Q: The target is the (S)-ureidoglycine aminohydrolase cupin domain-containing protein of Paraburkholderia atlantica.

Target sequence: MKVQQIKQSIALQGLEDWSTAGLARTPEIRVSEPGIYRRSVRQSEVMHFLSGRGRFTPDGEDAIHFTGGDTLFFEAHTEGTWEVEETMRKVYVIF

Starting nanobody: QVQLQESGGGLVQPGGSLRLSCAASGTISKLNDMGWYRQAPGKERELVASINRNGSKEYAESVEGRFTISRDNVKNTLYLQMNSLKPEDTAMYYCRDQRTNSWGQGTQVTVSS

A model of the two together, with the target as the first chain:
């Protein structure tokens, strides 16, 4: 299993559209508009969705549906397809 | 803070190739989260390809297998190799630093028979 959905026990809630008003570190946020995207993962990642909706289908596996609040773990060398239905805003951590 | 300048666009026949470059300058020392976007007349700007800090890549399905994103952090330059170009690839192409939400001014790619 190359991609796992990590249930909500990870406390990444509260990451929003931060202003960097000069006082706090800004988390890295990626924004992807609706569409179909091929993804090639080089190193393992934990990805937390701040908002959005869609699915990720690892090659040869069943689709994993996501919405805001969900967290996905990607193994290194995962290949798959994003199908983004609503603009996704996400933050990630690389291992 | 980051200044981005694209180059390498032009007129090319269907089936041809172009290599776009995006030179970064200013205070940035690395190209960690970068993307190429394109906008055709009358359409919204769309993501074409992206590369993140660890080298993971994403491509719009319409360009997968034909376009390759890469970067050279010594030269602070992002690249887009575009092969097997089609008329539907005609657009203004922009490079973007996704972390700072900085955009270049764009370079025109026109694919015409």
């Amino acid at each position: 299993m190359k991609v796992q959905q990590i249930k909500q026990s990870i406390a990444l809630q509260g990451l929003e559209d931060w202003s960097t008003a000069g006082l706090a570190r800004t988390p890295e946020i990626r924004v992807s508009e609706p569409g179909i995207y091929r993804r090639s993962v080089r190193q393992s990642e934990v990805m937390h969705f701040l908002s959005g909706r869609g699915r990720f289908t690892p090659d040869g596996e069943d689709a994993i549906h996501f919405t805001g609040g969900d967290t996905l773990f990607f193994e290194a060398h995962t290949e798959g397809t994003w199908e983004v239905e609503e603009t996704m805003r996400k933050v990630y951590v690389i291992f | 803070q980051v200044q981005l300048q694209e180059s390498g666009g032009g007129l090319v026949q269907p089936g041809g190739s172009l290599r776009l470059s995006c030179a970064a300058s200013g205070t940035i020392s690395k190209l960690n989260d970068m993307g190429w976007y394109r906008q055709a007349p009358g359409k919204e700007r769309e993501l074409v390809a992206s590369i993140n800090r660890n080298g993971s890549k994403e491509y719009a399905e319409s360009v997968e297998g034909r376009f390759t994103i890469s970067r050279d952090n010594v030269k602070n330059t992002l690249y887009l190799q575009m092969n097997s170009l089609k008329p539907e690839d005609t657009a203004m192409y922009y490079c973007r630093d996704q972390r700072t939400n900085s955009w270049g001014q764009g370079t025109q790619v026109t694919v015409s028979s």

How does this binder sit?

A: Mostly through CDR2, numbering each chain sequentially. Binder residues 57, 59 and 61 form backbone hydrogen bonds along the target strand at S40, R38 and I36. Binder N52, N54 and S56 hydrogen-bond to target E45, while binder E58 forms salt bridges with target R30, R39 and K90. All structures and binding outcomes here are computed, not measured. Each mutant builds on the running best and is compared with it.

Q: How does S56L, in CDR2, affect how favourable binding is?

A: Predicted favourability falls. Serine hydrogen-bonds to target E45 and the backbone of target R42. Leucine's side chain cannot, which may explain why the mutant has no reliable pose.

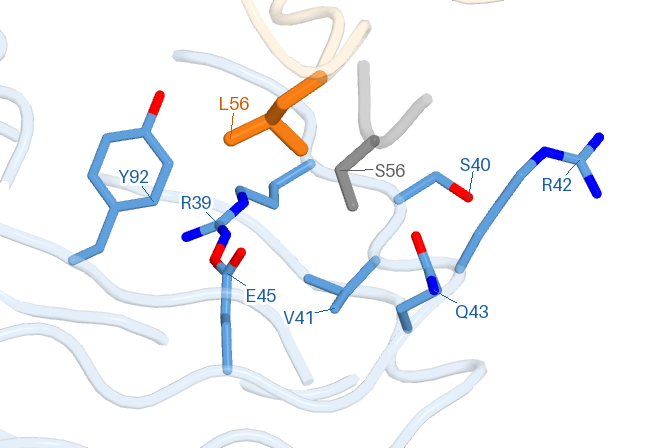
S56L near target R42 and E45, with the old side chain gray, the new one orange and target residues blue. Dashes in these pictures mark polar contacts in a single prediction; only those that persist from model to model count as bonds in the text.

Q: After D33E, in CDR1, does binding go down?

A: No, it is predicted to stay level. Aspartate hydrogen-bonds to target Y92 but lies near the like-charged target E28. Glutamate makes no lasting contact, and binder S56 loses its bond to target E45. Relieved repulsion may offset those losses. The starting design stays.

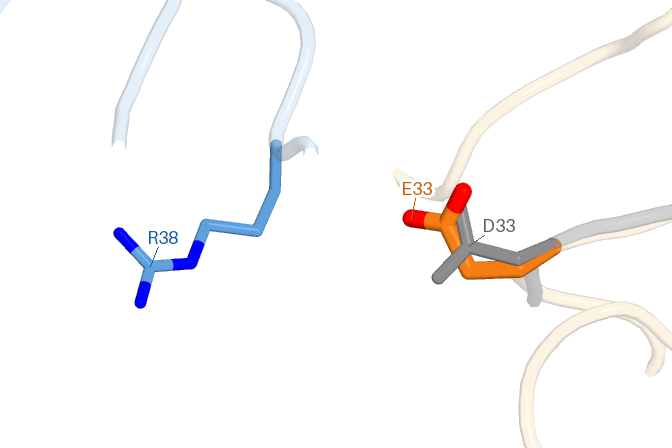
D33E with target R38, the old binder overlaid on the new pose.

Q: Does the CDR2 mutant K57L lose affinity?

A: No, it gains predicted affinity and becomes the running best. Both residues make the same backbone hydrogen bond with target S40, so contacts don't explain the gain. Removing a positive charge beside an arginine-rich strand may help.

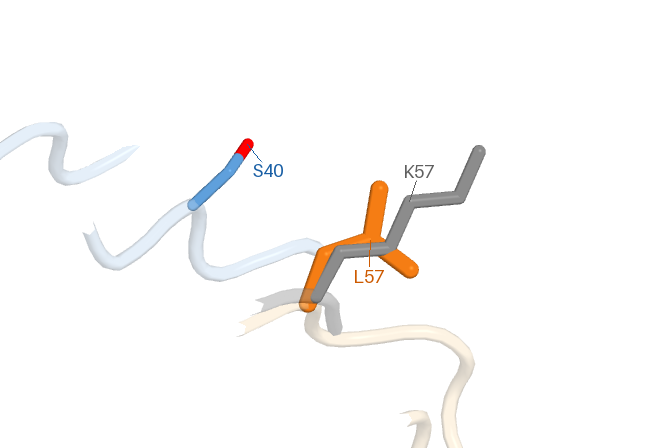
K57L beside target S40.

Q: Suppose D33R is introduced. What happens?

A: Binding is predicted to weaken greatly, with no dependable pose. In the running best, D33 forms a salt bridge with target R30, though still near target E28. Arginine would turn that attraction to R30 into repulsion.

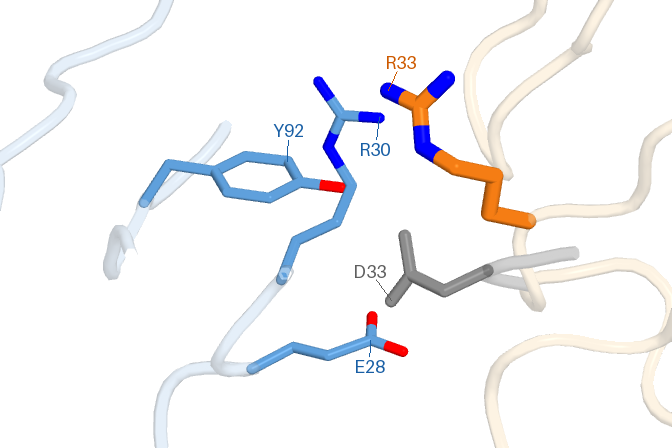
D33R near target E28, R30 and Y92.

Q: How does S29I+S56N affect binding?

A: Predicted binding rises sharply, making this the running best. Binder position 29, in CDR1, has no stable target contact either way. N56 keeps serine's hydrogen bonds, adds one to the backbone of target Q43 and rests against target V41. Binder L57 also meets target R42. The contacts point to asparagine's longer polar reach, but this mutant cannot separate the substitutions.

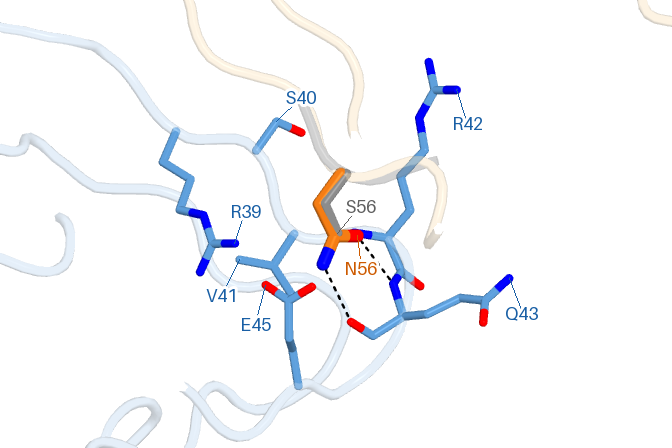
S56N beside target V41, R42, Q43 and E45.

Q: After Y59F, in CDR2, does binding drop?

A: No, the prediction is about level, and the running best stands. The backbone hydrogen bond with target R38 persists, so tyrosine's hydroxyl seems dispensable.

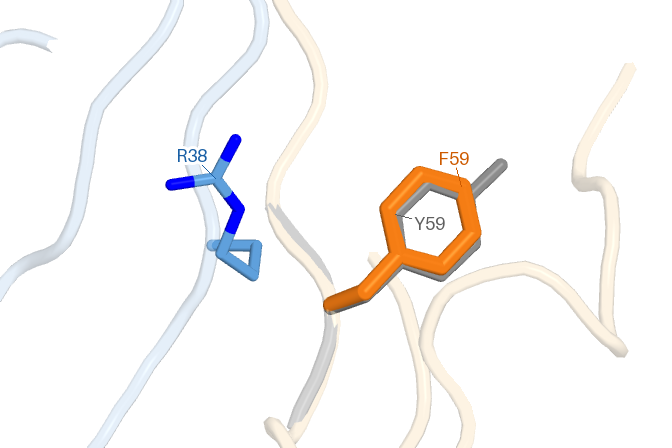
Y59F beside target R38.

Q: Does Y59P lose affinity?

A: Yes, much predicted affinity is lost, and the pose becomes uncertain. Proline lacks a backbone NH and constrains the chain, probably disrupting the pairing with target R38.

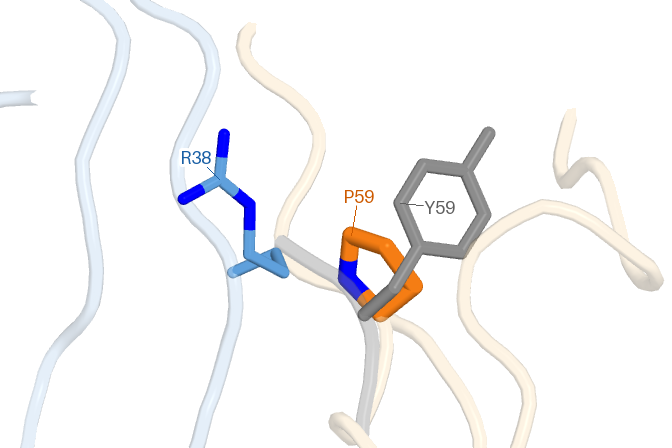
Y59P beside target R38.

Q: Suppose D33R goes into the present running best. What happens?

A: Binding is again predicted to weaken greatly, without a trustworthy pose. Here D33 both nestles against target R30 and forms a salt bridge with it, so charge reversal remains the likely problem.

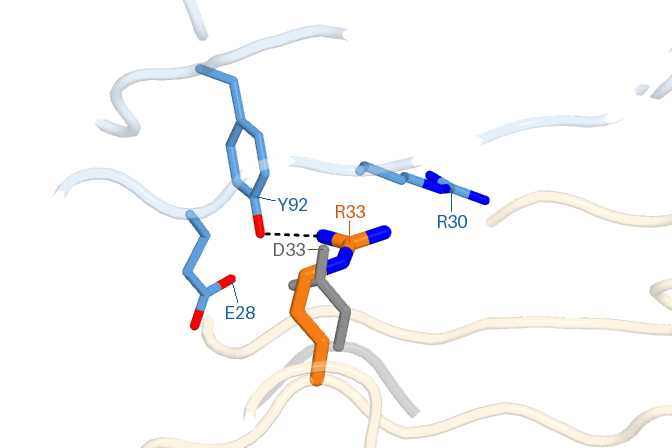
D33R near target E28, R30 and Y92.

Q: How does N54G, in CDR2, affect binding?

A: Predicted binding goes up markedly, and this becomes the running best. Asparagine hydrogen-bonds to target E45 and lies against target I94. Glycine only grazes target R42, Q43 and I94, and binder L57 loses its contact with R42. Lost contacts cannot explain a gain, but glycine may relieve crowding or let the loop turn more easily.

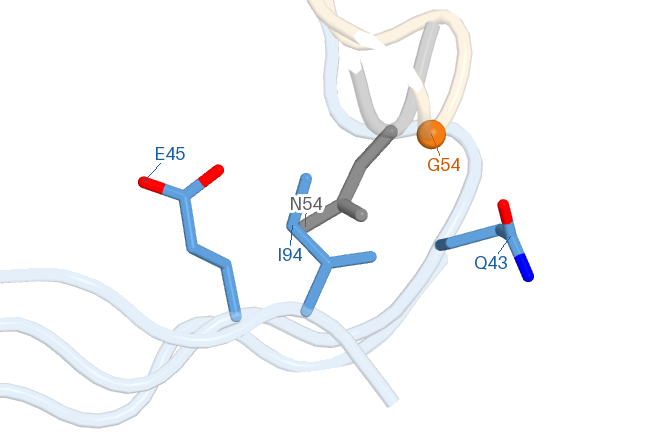
N54G near target Q43, E45 and I94.

Q: After E58Y, in CDR2, does binding go down?

A: Yes, it is predicted to. Glutamate forms salt bridges with target R30 and R39 and hydrogen-bonds to target W82. Tyrosine hydrogen-bonds to target R39 and K90 and leans on R39 and W82, while binder S50 and Q98 lose hold of R30. A neutral ring seems a poor exchange for charge in this basic patch.

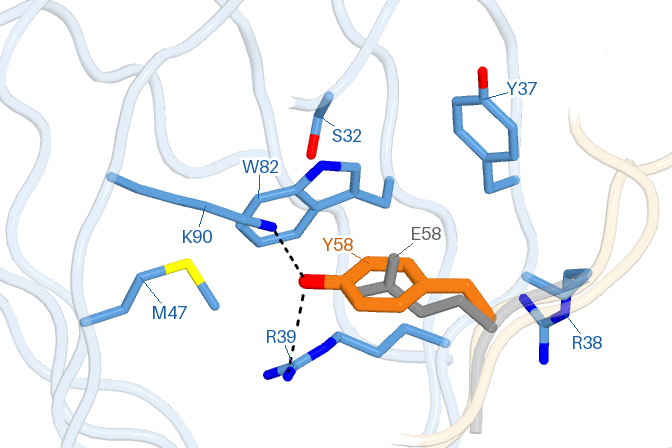
E58Y among target R39, W82 and K90.

Q: Does Q98E, in CDR3, lose affinity?

A: Yes, predicted affinity falls. Both residues lie against target R30, but glutamate forms no salt bridge, and binder E58 loses its own with R30. The added acid may disturb an existing pairing.

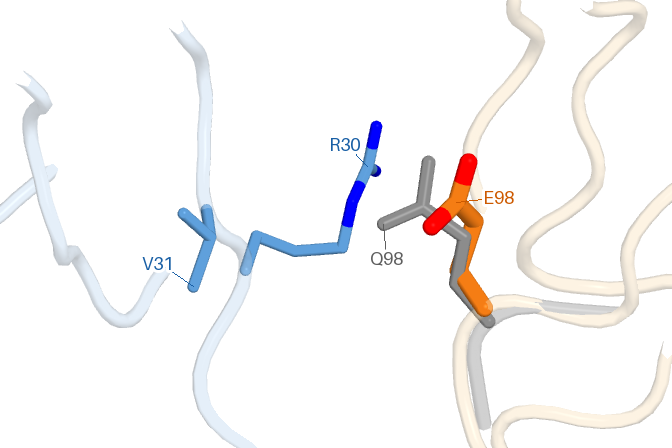
Q98E near target R30 and V31.

Q: Suppose G54N+L57M is introduced. What happens?

A: Binding is expected to weaken greatly. N54 hydrogen-bonds to target E45 again and presses on target Q43 and I94. M57 keeps the backbone bond with target S40 and reaches target R42. However, binder S50 and Q98 lose target R30, and binder D33 nears target E28. This fits the earlier preference for glycine, though methionine's share is unknown.

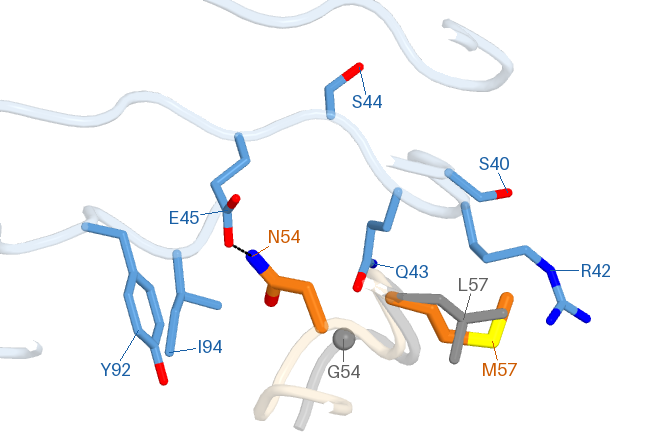
G54N+L57M near target S40, R42, Q43, E45 and I94.

Q: How does N56I affect binding?

A: Predicted binding drops steeply, and no convincing pose emerges. Like leucine, isoleucine has no side-chain group for hydrogen bonding to target E45 or the backbone of target R42 and Q43.

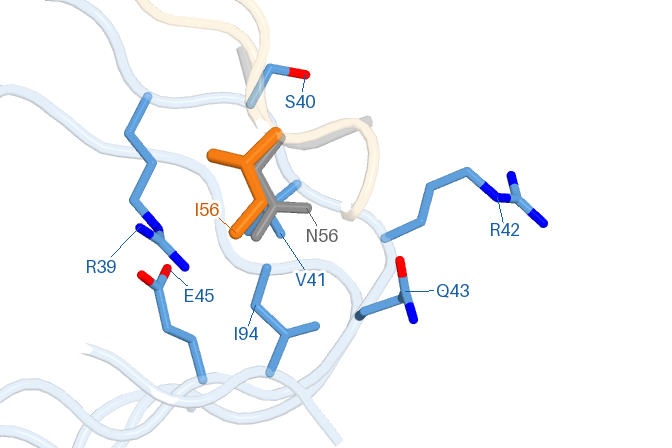
N56I near target R42, Q43 and E45.

Q: After D33W, does binding decline?

A: Yes, in the prediction. Tryptophan still lies against target R30 but gives up the salt bridge and the hydrogen bond to target Y92. A new bond from binder Q98 to the backbone of target I29 apparently cannot compensate.

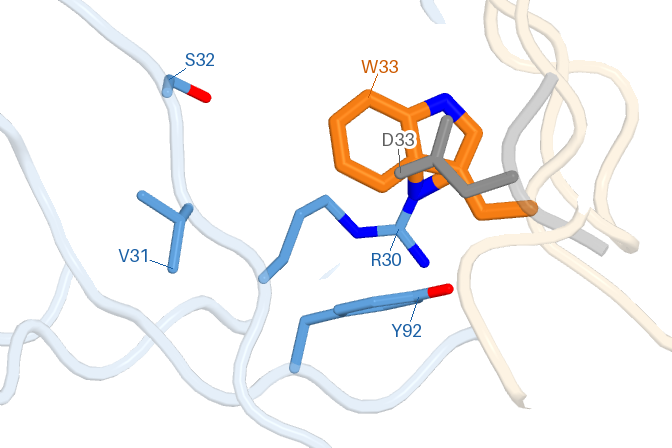
D33W near target R30 and Y92.

Q: Does D33I+R53D lose affinity?

A: Yes, predicted affinity is lost. I33 replaces aspartate's polar bonds with packing against target E28, R30 and Y92. In CDR2, D53 trades arginine's salt bridge with E28 for a hydrogen bond to Y92. Each removes a charge pair, so either could be responsible.

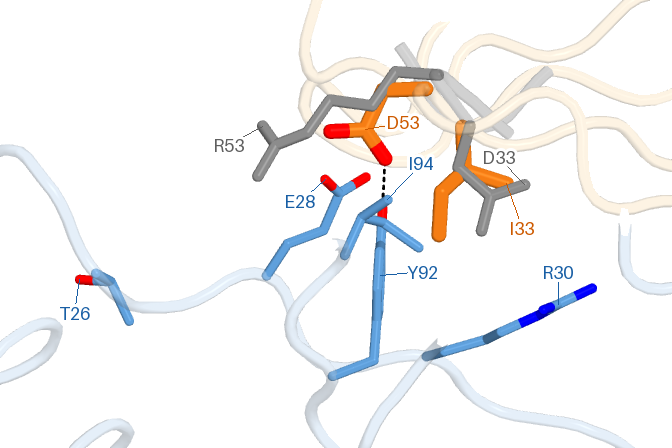
D33I+R53D near target E28, R30 and Y92.

Q: Suppose N56S is introduced. What happens?

A: Binding is predicted to weaken. Serine keeps the bonds to target E45 and the R42 backbone but misses target V41 and Q43, and binder D33 approaches target E28. Since binder I29 remains, this supports crediting asparagine with at least part of the earlier joint gain.

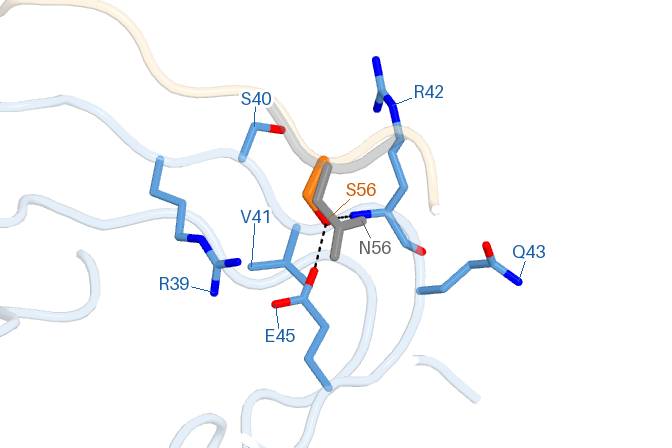
N56S beside target V41, R42, Q43 and E45.

Q: How does N52H+G55D, both in CDR2, affect binding?

A: Predicted binding falls sharply. N52 hydrogen-bonds to target E45 and sits against target Y92 and I94. Histidine instead bonds to target R30, which loses its contacts with binder S50, E58 and Q98. Position 55 only skims the target either way. Histidine may displace R30's partners, but losing glycine's flexibility could also matter.

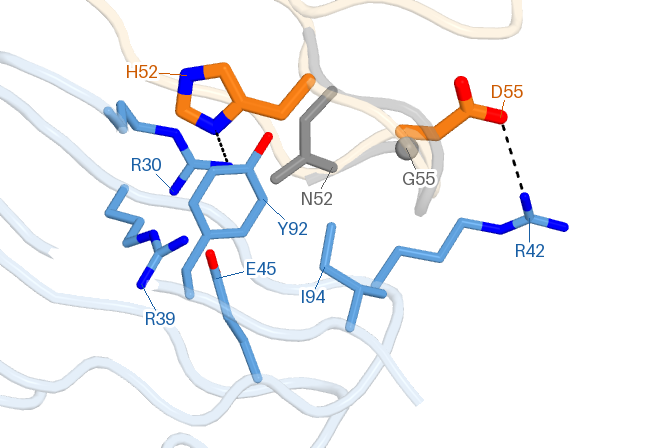
N52H+G55D near target R30, R42, E45 and Y92.

Q: After G54F, does binding go down?

A: Yes, predicted binding is far weaker. The ring fills in against target Q43, E45, Y92 and I94, but binder D33 loses its bond to Y92, and binder S50 and E58 lose theirs to target R30. Bulk here seems to shift the interface at the expense of its polar bonds.

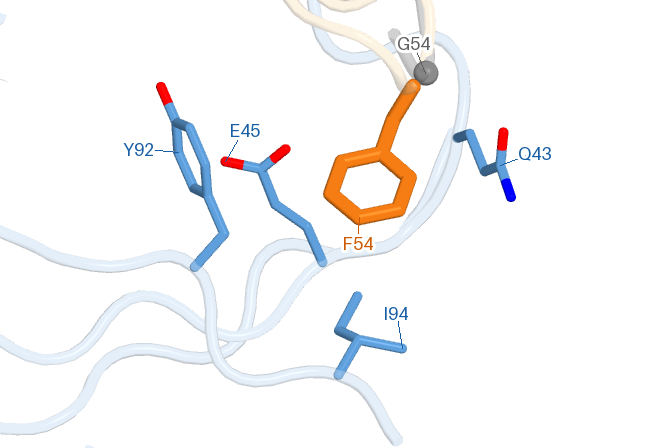
G54F among target Q43, E45, Y92 and I94.

Q: Does R53F+N56F lose affinity?

A: Yes, the predicted loss is large, with no credible pose. Phenylalanines can supply neither R53's salt bridge with target E28 nor N56's side-chain hydrogen bonds. This fits the other hydrophobic substitutions at 56, but their separate effects are unknown.

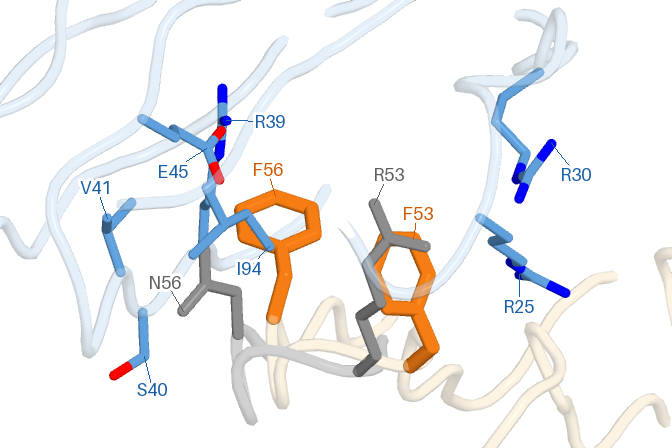
R53F+N56F near target R30, V41, E45 and I94.

Q: Which design is best overall?

A: The one carrying S29I+N54G+S56N+K57L. It has a confidently modelled interface and is predicted to bind far better than the start.

Final sequence: QVQLQESGGGLVQPGGSLRLSCAASGTIIKLNDMGWYRQAPGKERELVASINRGGNLEYAESVEGRFTISRDNVKNTLYLQMNSLKPEDTAMYYCRDQRTNSWGQGTQVTVSS

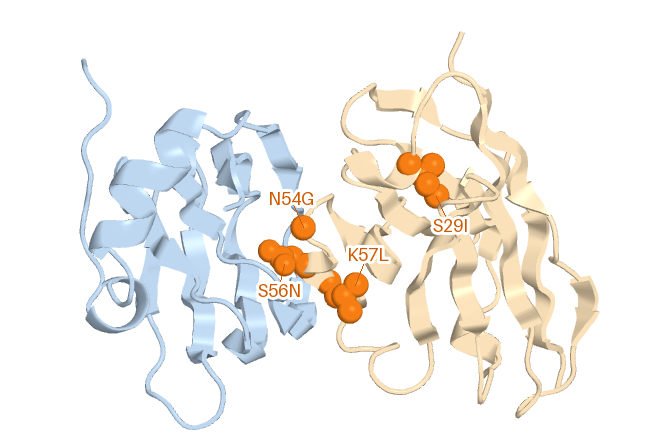
The final complex, with the target pale blue, the binder pale orange and side chains that differ from the start as orange spheres.

Q: What does this target want from a binder?

A: The predictions favor backbone pairing from binder positions 57, 59 and 61 to the target strand, with leucine over lysine at 57 and either tyrosine or phenylalanine at 59. They favor acidic D33 and E58 facing target R30, and asparagine at 56 bonding to target E45 and the neighbouring backbone. Glycine fares best at 54, despite touching little. Binder N52 at target E45 and binder R53 at target E28 look worth keeping, though neither is changed alone.

The predictions argue against hydrophobic residues at 56, bulk at 54, proline at 59, arginine or tryptophan at 33, tyrosine at 58 and an extra acid at 98. Added packing tends not to pay when it costs the polar bonds around target R30.